# Nanobody recognition of a mixed apolar and acidic surface on gluconokinase

The target was gluconokinase, the enzyme that phosphorylates gluconate. The chosen site posed a mixed problem. A helix rich in alanine offered shallow, greasy ground with few polar handles, while the neighboring strand and loops placed exposed backbone among acidic side chains. A binder therefore had to fill shallow apolar surface, pair with backbone and satisfy charge at the same time.

Complex structures were modelled, and binding effects were inferred from those models rather than measured in any experiment.

Target sequence: MSVRIVVMGPSGSGKSTVGAFLAGSLGARFIDGDDLHPRENVRKMAAGVPLDDADRQPWLRVVGEILQSEERIVVACSALRRVYRDVIRGEAPDTFFAELAIDRAVLEERMRLRVDHFMPAALLDSQLQTLESLEADEEGIRVDAAADVRTASALIAAAVGER

Starting nanobody sequence: EVQLVESGGGLVQAGGSLRLSCAASGFTGSIHATTWYRQAPGKEREWVAAILNSGETLYADSVKGRFTISRDNSKNTVYLQMNSLKPEDTAVYYCNVLIRPRRGVFQQYWGQGTQVTVSS

Structure prediction before any mutation:
């Protein structure tokens, strides 16, 4: 049985940490979706320029292609809008989405305290305004970001196993 | 209509015990997990303990050995037995119930919270 999971949420929600731990517990490959961006996107992000949907389209398609190419895989990807998740599912239809749900106030505080990773408030606002939580018809789970990594991983793994 | 009924909070002296309850009703599907969180004034919500439908239990390090989560499936009720309570356990405690639907996204429900106050 294939296991294809995207761990999603805004920056600072813990996607990569939970995703890597989850992949380890499932014997699955872990990929950080940010590593799949084409060079042009990387340059834009380094310059603080927000990506638009035309920038995202080829990136999201690669995420889906990678998911479909593996039997057991976890990808950390923000996937903030339903239409982005639809692009991924277009390539990998059996993908399960795990949303790390975080309150705006908690996320703002976490971003404010990060010394080595400053994010301007405008970029944080943009991500939160973009966020469309998992919809009722999407295969997935929302886990509160206050859960520690072990618990978030266990909840996601069990939900995938109950499909 | 889904209903969560939390109970068992109150005022207790340090070293004392309380048992919190979270009873779920009115849902369609099956309970995937029940999780307890707590939030003290001015602090972020903190995860405390979880019990999965498999019976697996998980605890935050700060409560391990003192708190026990358990479930009565005949009543769809989860308990949090809190022993050896400390003033730093003072918080509003919330249960969170995740329900596996027939299809689609797992449904999340929160209780309204129950106050636990531990006096020194």
């Amino acid at each position: 049985m294939s296991v294809r999971i995207v761990v999603m949420g805004p920056s600072g929600s813990g996607k990569s940490t939970v995703g890597a731990f989850l992949a380890g517990s499932l014997g699955a490959r872990f990929i950080d979706g940010d590593d799949l961006h084409p060079r042009e996107n990387v340059r834009k992000m380094a310059a603080g320029v927000p990506l638009d949907d035309a920038d995202r389209q080829p990136w999201l398609r690669v995420v889906g292609e990678i998911l479909q190419s593996e039997e057991r895989i976890v990808v950390a990807c923000s996937a903030l809008r339903r239409v982005y998740r639809d692009v991924i599912r277009g390539e990998a239809p059996d993908t399960f989405f795990a949303e790390l749900a975080i309150d705006r106030a908690v996320l703002e505080e976490r971003m404010r305290l990060r010394v080595d990773h400053f994010m301007p408030a405008a970029l944080l606002d943009s991500q939160l305004q973009t966020l469309e939580s998992l919809e009722a018809d999407e295969e997935g789970i929302r886990v509160d970001a206050a859960a520690d990594v072990r618990t978030a991983s266990a909840l996601i793994a069990a939900a995938v196993g109950e499909r | 209509e889904v209903q969560l009924v939390e109970s068992g909070g109150g005022l207790v002296q340090a070293g004392g015990s309380l048992r919190l309850s979270c009873a779920a009703s009115g849902f369609t599907g099956s309970i995937h997990a029940t999780t307890w969180y707590r939030q003290a004034p001015g602090k972020e919500r903190e995860w405390v303990a979880a019990i999965l439908n498999s019976g697996e239990t998980l605890y935050a390090d700060s409560v391990k050995g003192r708190f026990t989560i358990s479930r009565d499936n005949s009543k769809n009720t989860v308990y949090l037995q809190m022993n050896s309570l400390k003033p730093e356990d003072t918080a509003v405690y919330y249960c969170n119930v995740l329900i596996r639907p027939r299809r689609g996204v797992f449904q999340q429900y929160w209780g309204q919270g129950t106050q636990v106050t531990v006096s020194s």

Residues were numbered sequentially along each chain, not by an antibody scheme.

## The starting interface

In the starting nanobody, CDR1 His32 and CDR3 Leu98 met the target helix around Leu155, Ala158 and Ala159. CDR2 Leu52 and Leu58 covered Ala154, Leu155 and Thr151. Farther along CDR3, Val105 and Phe106 ran beside the target's 134–141 segment, making both apolar and backbone contacts. Framework Arg45 formed salt bridges with target Asp103 and Asp144.

## CDR2 and the far end of CDR3

The first design combined L58F/Q108M and was predicted to be beneficial, so it became the working design. Leu58 had packed on target Thr151; Phe58 packed on Ala154 instead. Gln108 had only grazed target Arg142 and Asp144, whereas Met108 packed against both. Larger apolar side chains may have covered more surface, but the two contributions were not separated.

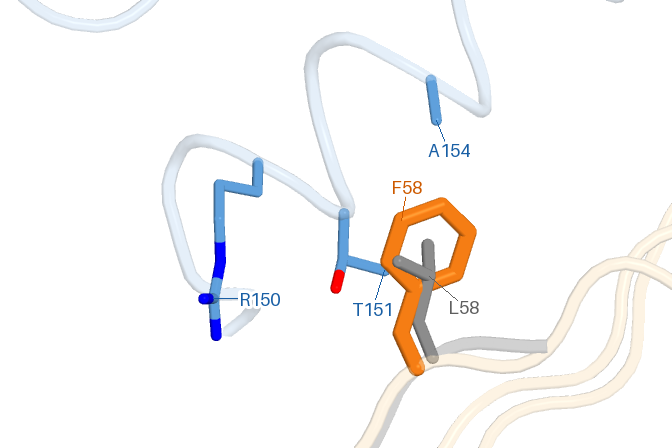
L58F in CDR2 (new side chain orange, old one gray) is shown beside target residues Arg150, Thr151 and Ala154 (blue). These views use one predicted model apiece and draw its polar contacts as dashes; the text follows the consensus of the predictions, so the two can differ.

The next design carried A33S/V105F, a pair predicted to be deleterious; the working design stayed unchanged. CDR1 residue 33 touched target Leu155 only lightly, as either Ala or Ser. Phe105 kept its packing on Leu134, Glu135, Ala136 and Gly140, but exchanged Ile141 for Arg142 and lost a backbone hydrogen bond with Ala136. The bulk of Phe may have suited this stretch poorly, though Ser33 could also have contributed.

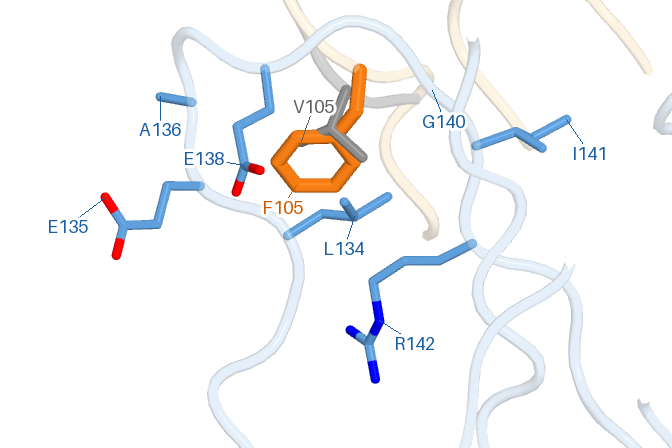
V105F is shown with target residues Leu134, Glu135, Ala136, Glu138, Gly140, Ile141 and Arg142.

A50L/F106M was predicted to be strongly deleterious and was not kept. In the working design, CDR2 Ala50 lightly touched target Thr151, while Phe106 packed on target Phe96, Ile141 and Ala159 and shared a backbone hydrogen bond with Gly140. The model of the variant was too uncertain to assign new contacts. Loss of the aromatic ring at 106 may have mattered, but Leu50 was an equally untested suspect.

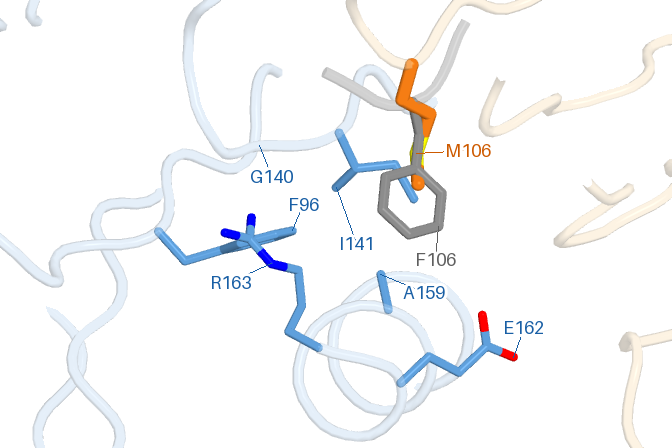
F106M, laid onto the earlier design's pose, is shown with target residues Phe96, Gly140, Ile141, Ala159, Glu162 and Arg163.

## The CDR2 tip and the acidic loop

N53S, at the tip of CDR2, was predicted to be neutral and was not carried forward. Asn53 had brushed target Glu162; Ser53 hydrogen-bonded to it. One added polar contact at this position apparently offered little net advantage.

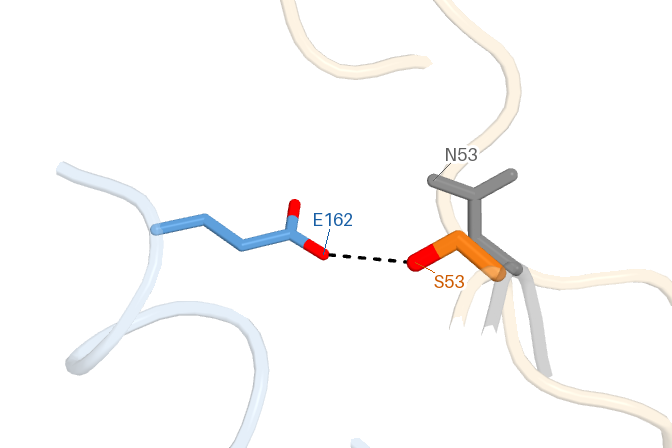
N53S is shown beside target residue Glu162.

V105N was predicted to be deleterious, leaving the working design in place. Val105 had packed on target Leu134, Glu135, Ala136, Gly140 and Ile141, with backbone hydrogen bonds to Ala136 and Glu138. Asn105 kept the backbone bond with Ala136, and its side chain hydrogen-bonded to the backbone of Glu138 and Gly140, but packing on Leu134, Ala136 and Ile141 disappeared. The likely cost was a polar group replacing an apolar one on a partly greasy surface.

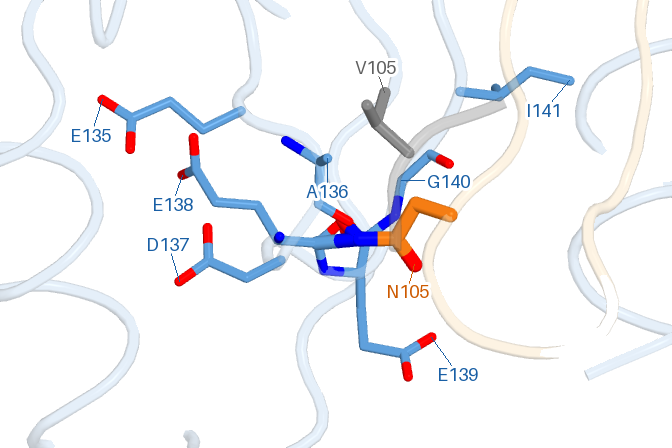
V105N is shown with target residues Glu135, Ala136, Asp137, Glu138, Glu139, Gly140 and Ile141.

At the adjacent CDR3 position, G104A was predicted to be neutral and was set aside. Gly104 had made a backbone hydrogen bond to target Glu139; Ala104 packed on Asp137, Glu138 and Glu139 instead. Elsewhere, binder Arg100 left target Glu162 and formed a salt bridge with Glu139. These gains and losses may have roughly balanced.

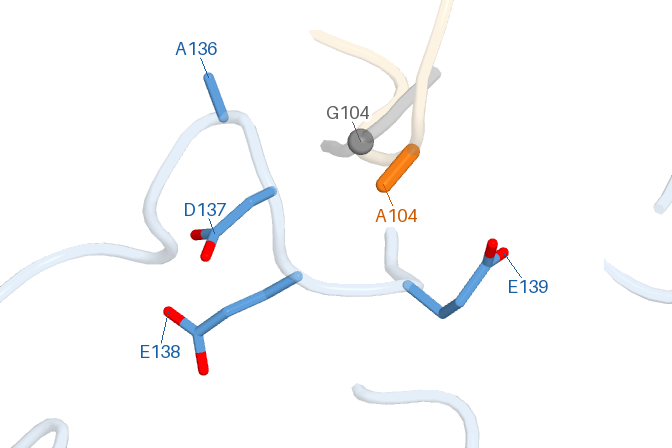
G104A is shown beside target residues Ala136, Asp137, Glu138 and Glu139.

## The CDR2 helix contact and CDR3 positions 104–105

L52Y/F58L was predicted to be strongly deleterious, and the working design stood. Tyr52 packed on the same target residues as Leu52, Ala154 and Leu155. Leu58, however, only skimmed Arg150 and Thr151, where Phe58 had packed on Ala154. Reduced apolar coverage at 58 offered a partial explanation, but the pair did not show which mutation was responsible.

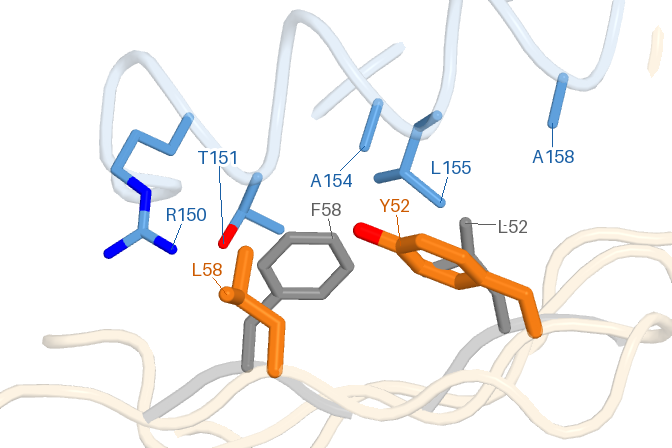
L52Y and F58L are shown with target residues Arg150, Thr151, Ala154, Leu155 and Ala158.

G104N was predicted to be deleterious and was not adopted. In place of the glycine's backbone bond to target Glu139, Asn104 packed on Asp137, Glu138 and Glu139, shared a backbone hydrogen bond with Ala136, and used its side chain to bond the backbone of Asp137. Neighboring Val105 lost its own backbone bond with Ala136 and its packing on Gly140. The larger side chain may have disturbed a tight fit, despite its added contacts.

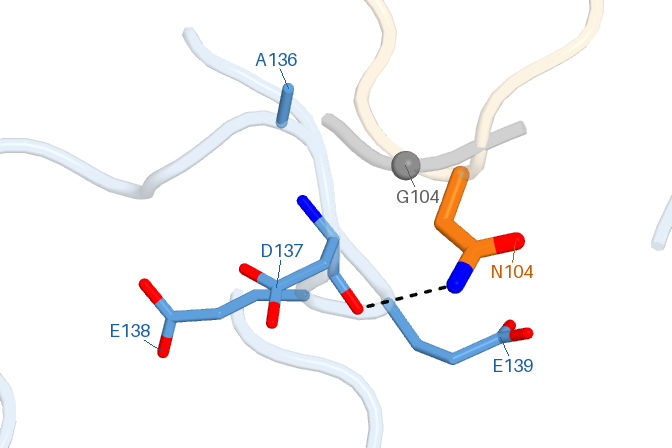
G104N is shown beside target residues Ala136, Asp137, Glu138 and Glu139.

G104Y was predicted to be strongly deleterious, so the working design remained. Tyr104 packed on target Ala136, Asp137 and Glu139, but the backbone bond from residue 104 to Glu139 was gone. Binder Arg100 also lost its contacts with Glu162, and Val105 its backbone bond with Ala136. Side-chain size again offered a plausible reason.

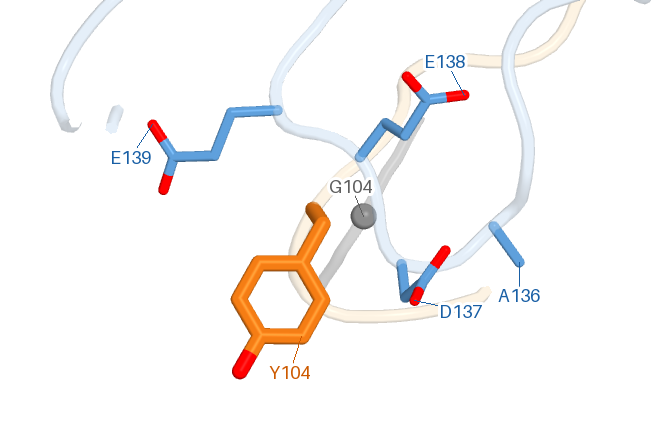
G104Y is shown beside target residues Ala136, Asp137, Glu138 and Glu139.

V105M was predicted to be neutral and was not taken up. Met105 preserved both backbone hydrogen bonds, with target Ala136 and Glu138, and still packed on Leu134, Glu135, Ala136 and Gly140, while trading Ile141 for Arg142. Similar apolar character probably explained the similar result.

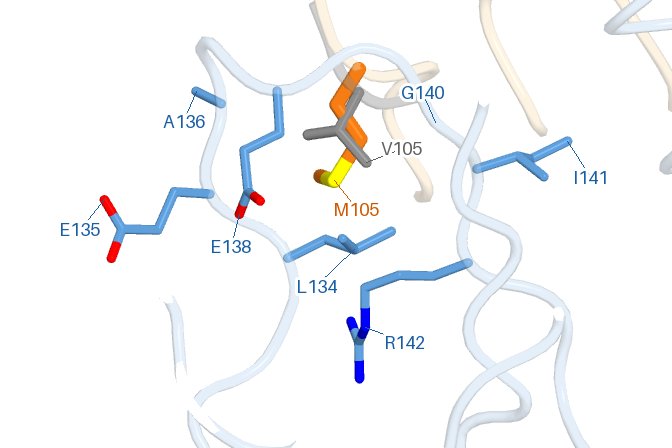
V105M is shown with target residues Leu134, Glu135, Ala136, Glu138, Gly140, Ile141 and Arg142.

## CDR2 charge, the acidic loop and CDR1

E56R in CDR2 was predicted to be beneficial and entered the working design alongside Phe58 and Met108. Glu56 had made no steady target contact, and Arg56 came only lightly against target Ala154. That contact did not account for the gain; replacing negative with positive charge near a site containing many acidic residues may have helped at longer range.

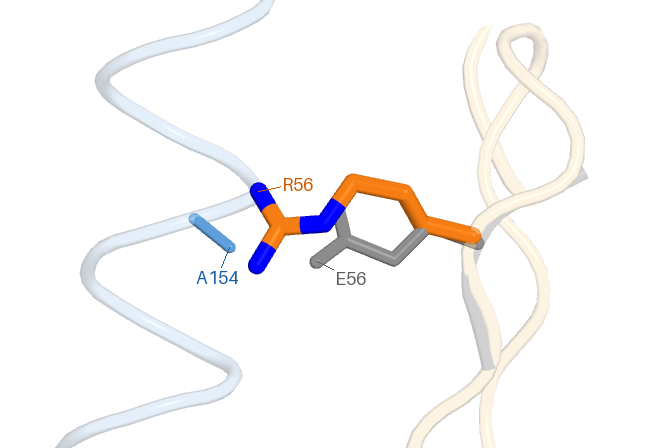
E56R is shown beside target residue Ala154.

G104A, retested with Arg56 present, was again predicted to be neutral and again left out. Ala104 packed on target Asp137, Glu138 and Glu139 and shared a backbone bond with Ala136, replacing glycine's backbone bond to Glu139. Binder Arg100 lost its packing on Glu162, while Gln107 gained a hydrogen bond to Arg142. As before, small gains and losses may have offset each other.

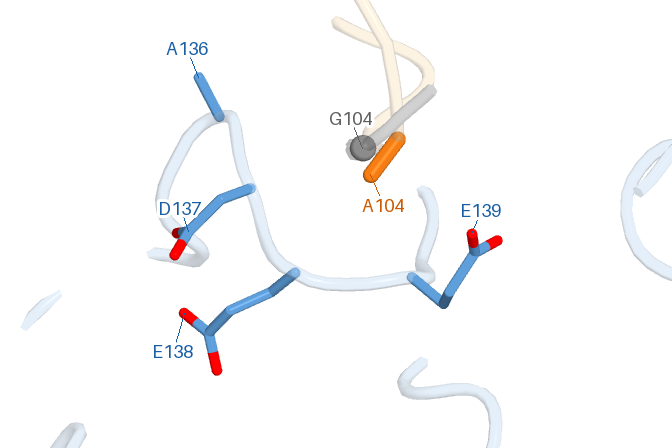
G104A, in the design carrying Arg56, is shown beside target residues Ala136, Asp137, Glu138 and Glu139.

A33G in CDR1 was predicted to be beneficial and joined the working design. Gly33 touched target Leu155 as lightly as Ala33 had. Changes appeared in CDR3 instead: Phe106 gained a backbone hydrogen bond with Arg142 and Gln107 bonded to the same residue, while Val105 lost its backbone bond with Ala136 and Phe106 its packing on target Phe96. The local contact did not explain the improvement.

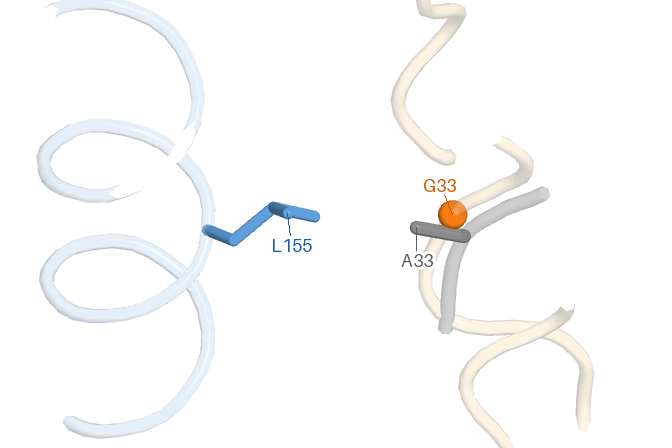
A33G is shown beside target residue Leu155.

## The helix anchors and the strand-facing CDR3

H32G/L98A was predicted to be strongly deleterious and was not kept. His32 had packed on target Ala158 and Ala159 and hydrogen-bonded to Glu162 and the backbone of Leu155; Leu98 had packed on Ile141 and Leu155. The variant's modelled placement was unreliable, so its contacts could not be compared. Both mutations removed side-chain bulk, which may have weakened the anchoring, but their effects were not separated.

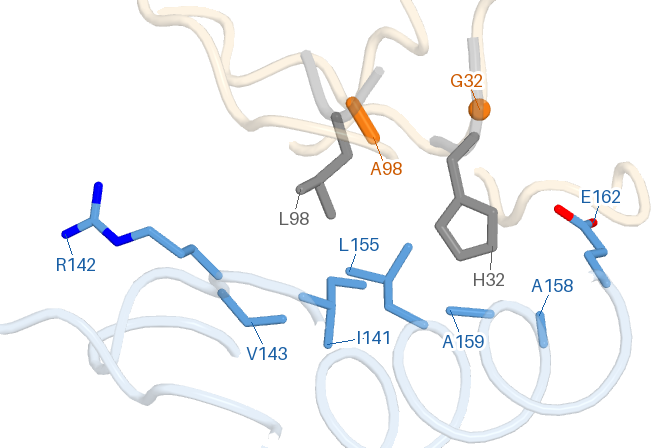
H32G and L98A, laid onto the earlier design's pose, are shown with target residues Ile141, Arg142, Val143, Leu155, Ala158, Ala159 and Glu162.

Q107D was predicted to be neutral, and the working design kept Gln107. The glutamine's hydrogen bond to target Arg142 became a salt bridge with Asp107, while neighboring Val105 lost its backbone bond with Glu138. The new charge pairing may have been offset by that loss.

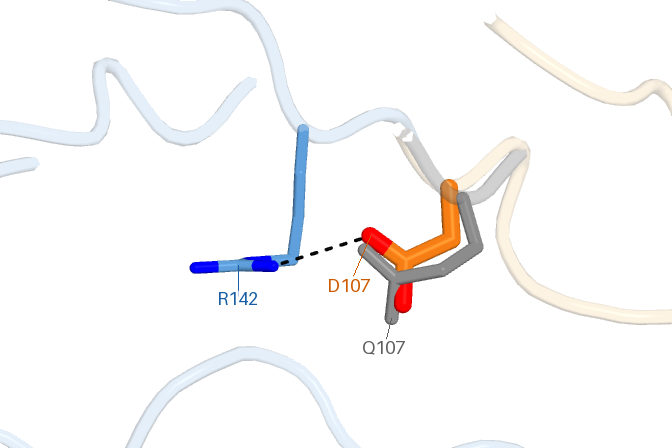
Q107D is shown beside target residue Arg142.

F106L was predicted to be strongly deleterious and was rejected. Phe106 had packed on target Ile141 and Ala159 and formed backbone hydrogen bonds with Gly140 and Arg142. No dependable arrangement emerged for Leu106. Because leucine is also apolar, the result suggested that the aromatic ring itself mattered here.

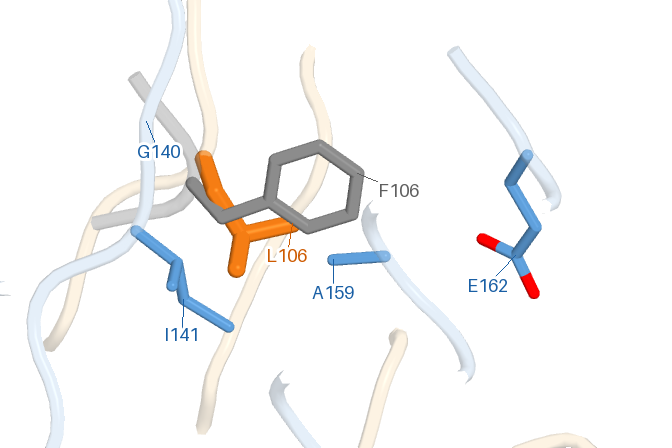
F106L, laid onto the earlier design's pose, is shown with target residues Gly140, Ile141, Ala159 and Glu162.

## The best design

The best design overall was the one carrying A33G/E56R/L58F/Q108M, predicted to be far better than the starting nanobody.

Best design sequence: EVQLVESGGGLVQAGGSLRLSCAASGFTGSIHGTTWYRQAPGKEREWVAAILNSGRTFYADSVKGRFTISRDNSKNTVYLQMNSLKPEDTAVYYCNVLIRPRRGVFQMYWGQGTQVTVSS

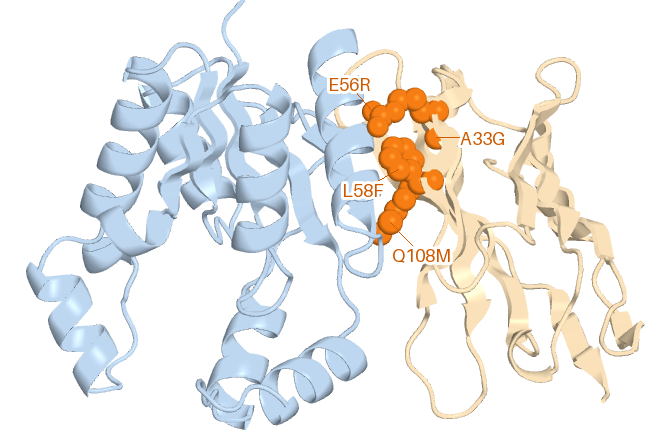
The whole complex shows the target in pale blue and the binder in pale orange, with side chains that differ from the start as orange spheres.

## What this site wanted from a binder

The predictions favored an aromatic Phe at binder position 106, against target Ile141 and Ala159. Leu there was strongly disfavored on its own; Met was too, but only alongside A50L. Position 105 favored a modest apolar side chain: Val and Met were comparable, Asn was worse, and Phe was disfavored only in combination with A33S. At 104, facing the acidic loop, Gly or Ala was preferred, with Asn worse and Tyr worse still.

His32 and Leu98 appeared to anchor the helix, though they were weakened only together. Phe58 and Met108 were favored as a pair, and reverting Phe58 was tested only alongside L52Y. Arg56 and Gly33 each helped alone, without a clear contact-based reason. Positions 53 and 107 tolerated the polar changes tried. Overall, the predictions favored keeping apolar and aromatic contacts intact, avoiding bulk at 104, and not counting on an added hydrogen bond or salt bridge to improve binding by itself.